Scientist: We start from a nanobody against a MarR family transcriptional regulator from Eubacteriales.

Target: MKNIGKMIHVIDVKLKRKIDRLADEYNLTLIQFIAMEHIFIASKKGDVFQRDLEAALDVRRSTISNVLGILENKGYIRRESVVCDARLKKLVLTSAGESTFIEFEQRLAQDEAQDFQVFTDDEMETLLRLLKRLSETIK

Starting nanobody: QVQLVESGGGLVQPGRSLRLSCAASGYTVSTKAMAWYRQAPGKQRELVASILPSGRTSYADSVKGRFTISRDNGKNTVYLQMNSLKPEDTAVYYCNVHGSDYWGQGTQVTVSS

Backbone model:
């Protein structure tokens, strides 16, 4: 039996452990960083609201409310009233939140590059192409 | 057990400077995101300054250009240099492992003529 699925799972577990250790240096969980990422990216296109993260992260409202509350208490995000409707509260990254997210992204990218040094550039290009094909085929 | 001890607060006139210190035990300040928060009476605690493991710093808009966060890894200590103090800076200042549950007693800063 060829065990490609199990190999992917083992690799994923190892990568998640490394990511968790890195996130601990910032006293954040992975879902908290993912929420910050979505706010960072989406805010370039317009105002970001809690319902947008509920949809993007595919999580229950109570879960995202807890995540956002933690981020607000840490000073990584703030809630602002929208000018035309004070009942709407948009989500904004603070400068601390943005700096933390950018540094985390940079360190994660550096760690990934170090892990994949075992491959040549051609091997890495092929691997990415094959993983993308597999990802798009599996329903 | 993590302990954070803030010091260096006091009563000062507007325009003067103070340097706050945060001595840490139970963890190493160089490997964690560290921050200063402040809380005025009747207000919520707010993030003032942070320093990341990389050494990158960030500041609240209200203090940018006046306050400087730094750390001395040899002394396991984080500092907040506060220049050009204003009455609006009056608060209890806390250092923290960036938003963790470990809070010290804080140090009072009062800026008054």

How does it sit?

Colleague: Every structure and outcome here is a model's prediction, plausible but unconfirmed by measurement. Numbering each chain sequentially, CDR1's K32 and A33 meet target D24, E25 and Y26. CDR2 lies against target Y26, S95, S99 and E103. Framework Y37 and L47, with CDR3's H98, cover target K74 to Y76.

Scientist: Take H98->N. That histidine packs against target Y76 and hydrogen-bonds to it.

Colleague: The swap is computed to be favorable, giving a new incumbent. Asparagine keeps both contacts and adds hydrogen bonds involving target Y26 and K74. The smaller side chain probably fits better.

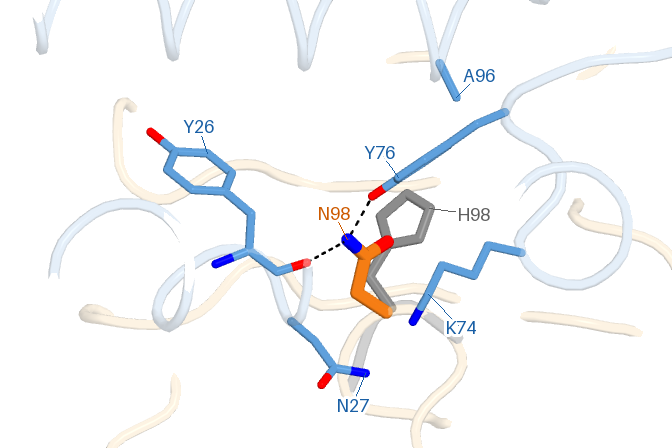
H98->N near target Y26, K74 and Y76, with the old side chain gray, the new orange and target residues blue. Here and below, any dashes link polar atoms that lie close in one sampled model; the text goes by what most predictions agree on, which may be fewer bonds.

Scientist: What about K32->R + R56->N? The lysine forms a salt bridge with target D24; CDR2's arginine grazes target S99, E103 and Q106.

Colleague: This pair is computed to be favorable and carries forward. R32 preserves the charge pairing, while N56 only brushes target E103. Neither swap can be credited alone.

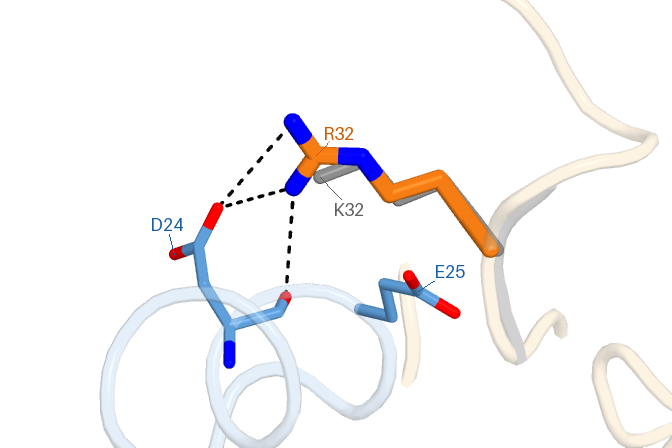
K32->R beside target D24 and E25.

Scientist: And R32->Y + S50->R + S58->P + G99->P? R32 pairs with target D24, and S58 contacts target A96 and S99. S50 skims target A96; G99 skims N27 and K74.

Colleague: That is computed to be strongly unfavorable, with no reliable placement. Losing the positive charge or straining the backbone with prolines could contribute.

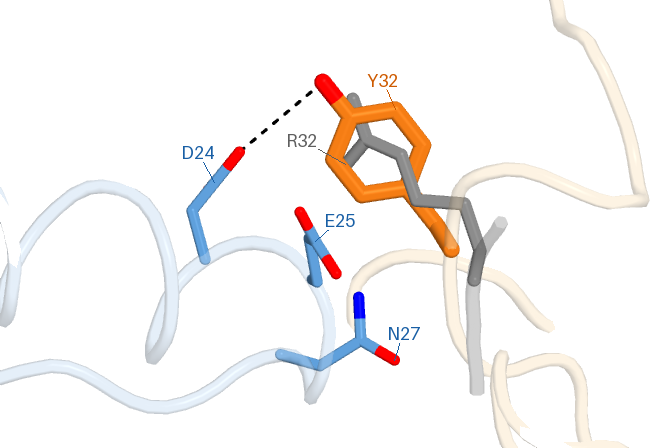
R32->Y with target D24, E25 and N27.

Scientist: What does T31->G do? This CDR1 threonine hardly reaches target E25.

Colleague: It is computed to be about neutral, so the incumbent stays. Glycine is equally peripheral, though binder P53 now rests on E25. The threonine seems dispensable.

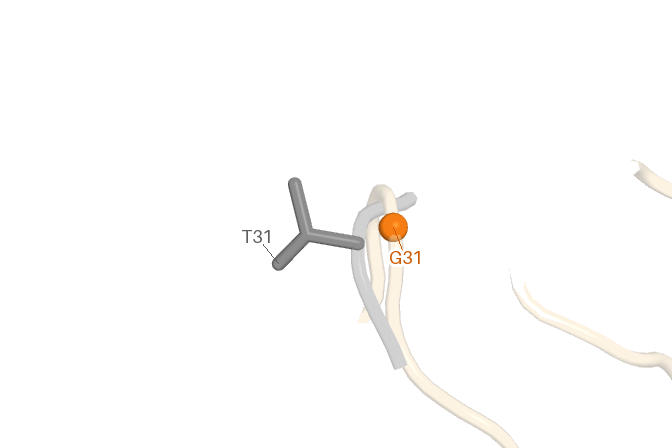
A close-up of T31->G.

Scientist: Suppose we combine T31->G + S50->T + V97->N + S100->G. V97's backbone hydrogen-bonds to target N27; the others lightly touch target E25, A96, N27 or K74.

Colleague: Together they are computed to be favorable, and all four join the incumbent. The new residues make only glancing contacts, and packing on target E25 passes from R32 to P53. These contacts don't explain the gain.

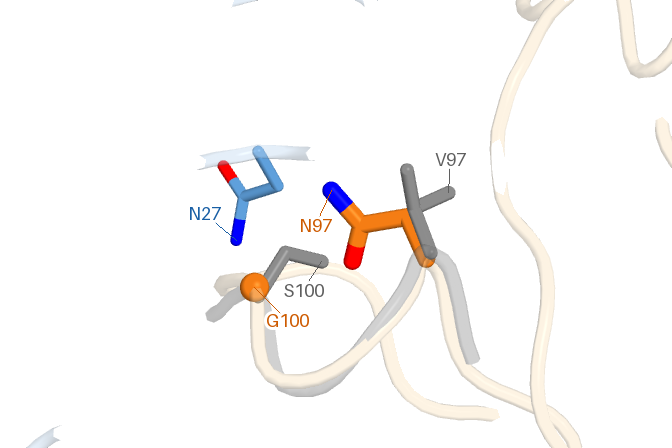
S100->G and V97->N near target N27.

Scientist: How about N98->F? The asparagine hydrogen-bonds to target Y26, K74 and Y76.

Colleague: By a wide margin, it is computed to be unfavorable. Phenylalanine packs on target Y76 and A96 and makes a backbone bond to N27, but the original bonds vanish, and binder L52 leaves target T100. The ring is probably too bulky.

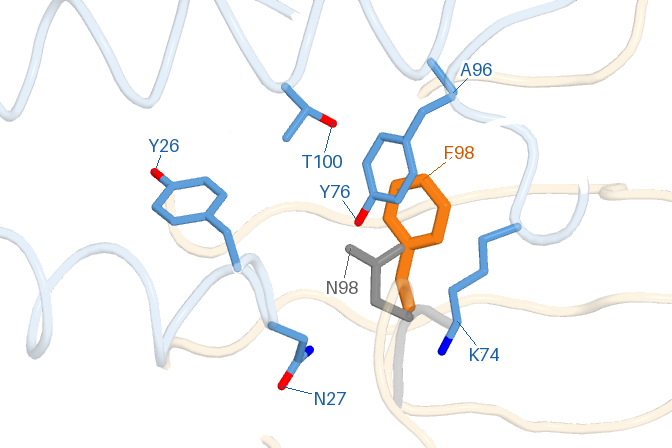
N98->F among target Y26, K74, Y76 and A96.

Scientist: Consider L52->F + P53->I + N98->Y + G99->Q. L52 packs against target Y26, S99, T100 and E103, and P53 against E25 and Y26. N98 has its three bonds, and G99 little contact.

Colleague: This step is computed to be very unfavorable, and no dependable pose emerges. Enlarging all four residues may crowd the interface.

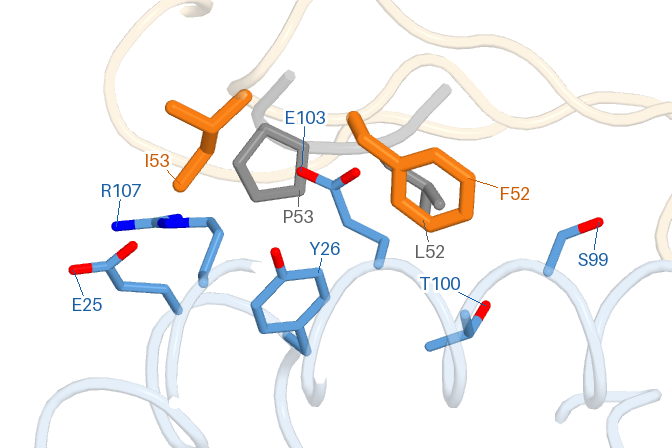
L52->F and P53->I near target E25, Y26 and E103.

Scientist: Then L52->V + N56->F + S58->I + G99->L? Beside L52's patch, N56 now hydrogen-bonds to target E103 and S58 rests on A96. G99 remains marginal.

Colleague: The set is computed to be heavily unfavorable, with its position on the target uncertain. Shortening the leucine or removing the glutamate's polar partner might be responsible.

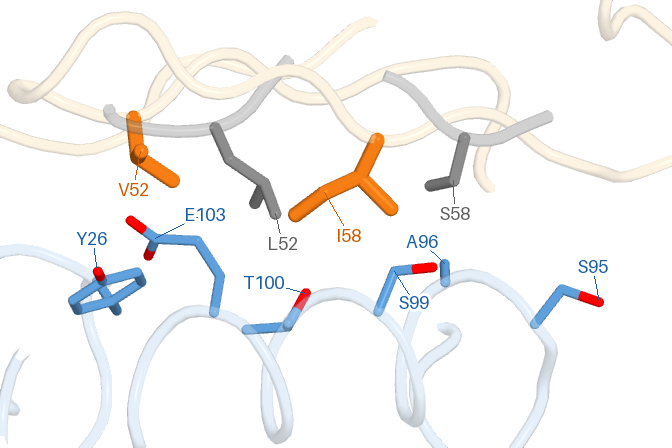
L52->V and S58->I near target Y26, A96 and E103.

Scientist: What of G31->R + S54->K + S58->W + N98->M? G31 grazes target E25, S54 bonds twice to E103, S58 touches A96, and N98 links Y26, K74 and Y76.

Colleague: They are computed to be unfavorable. R31 pairs with target E25 but approaches the like-charged R107. W58 gains a bond to target S95, while K54 and M98 keep only backbone hydrogen bonds. Repulsion and bulk may outweigh the additions.

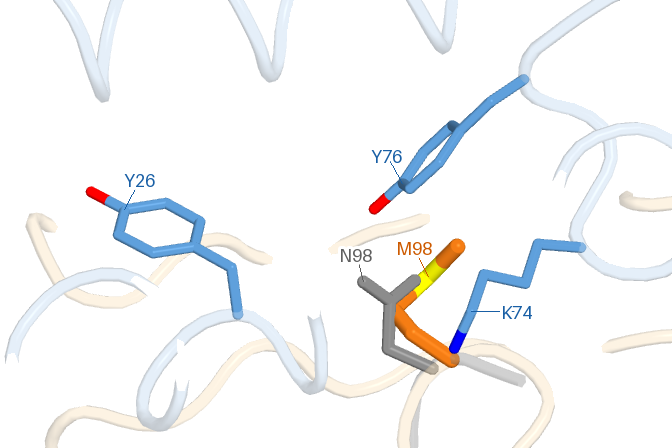
N98->M beside target Y26, K74 and Y76.

Scientist: Next comes L52->F + S58->T + Y59->F + G100->N. L52 and S58 pack on the target helix around A96 and S99; Y59 brushes target S95, and G100 brushes N27 and K74.

Colleague: The combination is computed to be severely unfavorable. F52 keeps leucine's partners and T58 meets target S99, but F59 and N100 make no lasting contact. Binder L47, S54 and N98 each lose an interaction, suggesting a shifted fit.

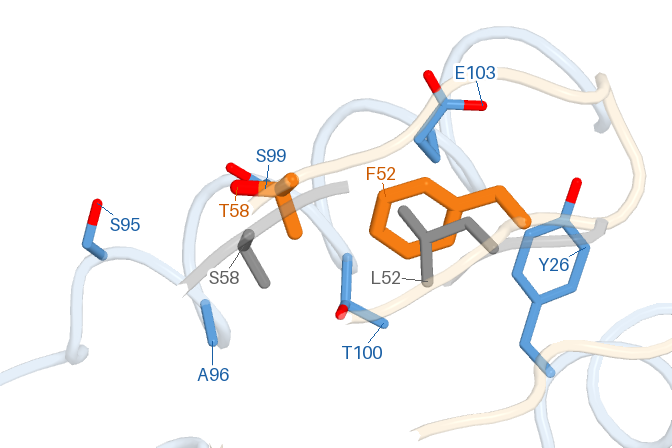
L52->F and S58->T near target Y26, A96 and S99.

Scientist: And N98->H, replacing the link to target Y26, K74 and Y76?

Colleague: Restoring histidine is computed to be unfavorable. It bonds to target Y26 and Y76 but not K74, and packs on target T100 while binder L52 loses that contact. Again, a ring seems to crowd this spot.

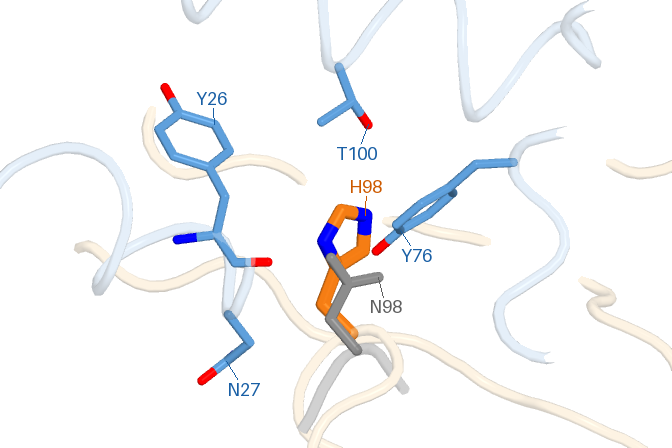
N98->H with target Y26, Y76 and T100.

Scientist: What happens with S58->V + G99->P? The serine sits on target A96; the glycine just reaches N27 and K74.

Colleague: These are computed to be unfavorable. V58 adds target S95, and P99 packs on N27, L28, K74 and Y76. However, binder L52 and N98 both lose target Y26, so the new packing may displace more useful contacts.

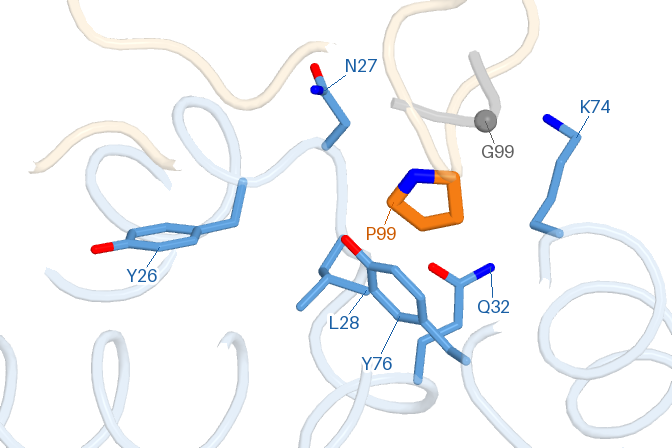
G99->P among target N27, L28, K74 and Y76.

Scientist: Take L52->N, where leucine covers target Y26, S99, T100 and E103.

Colleague: Alone, it is computed to be sharply unfavorable. Asparagine hydrogen-bonds to E103 and still touches Y26, but gives up S99 and T100. One polar bond apparently cannot replace leucine's close nonpolar fit.

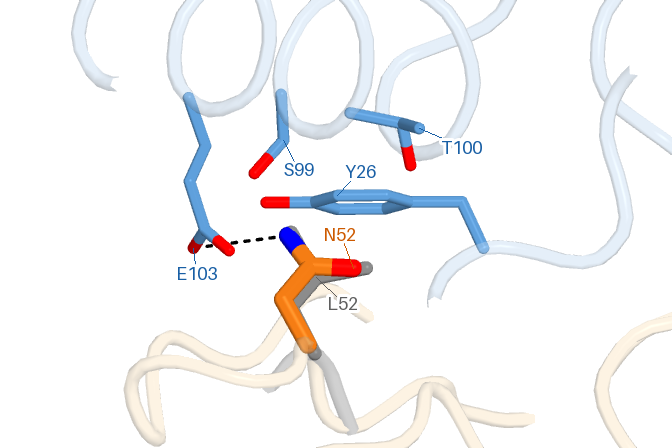
L52->N with target Y26, S99, T100 and E103.

Scientist: And G31->E + R32->G + A33->L + S54->F? G31 skims target E25, R32 pairs with D24, A33 meets E25 and Y26, and S54 bonds to E103.

Colleague: The result is computed to be deeply unfavorable, without a trustworthy pose. It removes a salt bridge and a hydroxyl while adding bulk and negative charge beside acidic residues; any could matter.

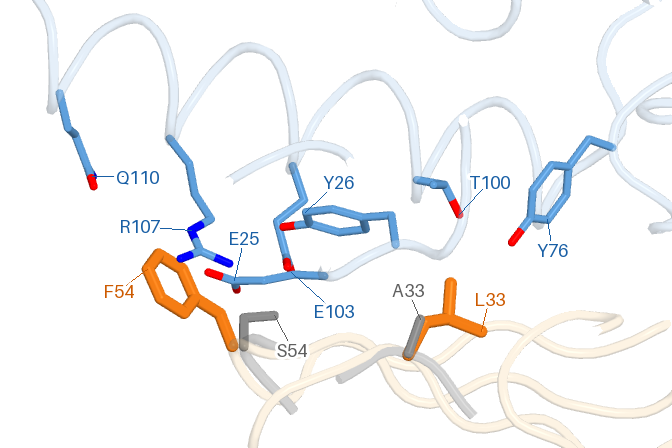
A33->L and S54->F near target E25, Y26 and E103.

Scientist: What about N98->A, at those bonds to target Y26, K74 and Y76?

Colleague: It is computed to be roughly neutral, and asparagine stays. Alanine only grazes those residues, so small size may matter more here than hydrogen bonding.

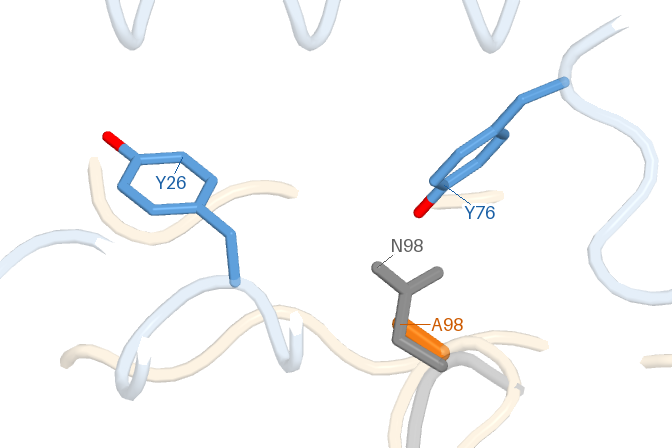
N98->A beside target Y26 and Y76.

Scientist: Which design comes out best?

Colleague: The one carrying T31->G + K32->R + S50->T + R56->N + V97->N + H98->N + S100->G. It is computed to be far more favorable than the start, with a confidently modelled interface.

Final nanobody: QVQLVESGGGLVQPGRSLRLSCAASGYTVSGRAMAWYRQAPGKQRELVATILPSGNTSYADSVKGRFTISRDNGKNTVYLQMNSLKPEDTAVYYCNNNGGDYWGQGTQVTVSS

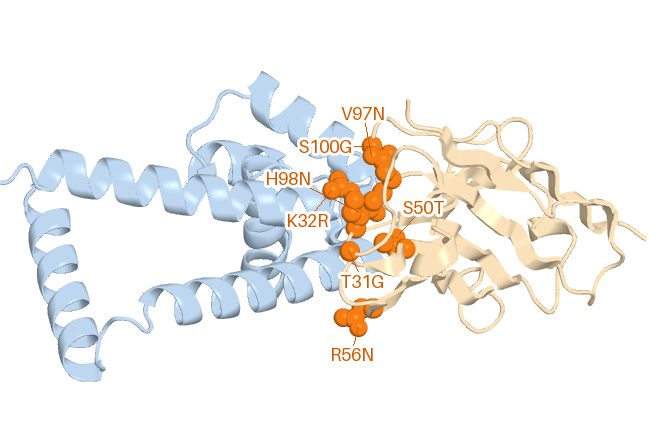
The final complex, target pale blue and binder pale orange, with changed side chains as orange spheres.

Scientist: So what does this target want?

Colleague: The predictions most clearly favor leucine at binder 52, against target Y26, S99 and T100, and a small residue at 98, asparagine or alanine, beside target Y76. Less directly, they support a positive residue at 32 for target D24, and small polar residues at 54 and 56 for target E103. Binder A33 and P53 pack on target Y26, with Y37 and L47 against target K74 and G75, though none is changed alone. Avoid rings at binder 98 and asparagine at 52. Be wary of replacing binder S58 or G99: every combination doing so is computed to be unfavorable, even when it adds contacts.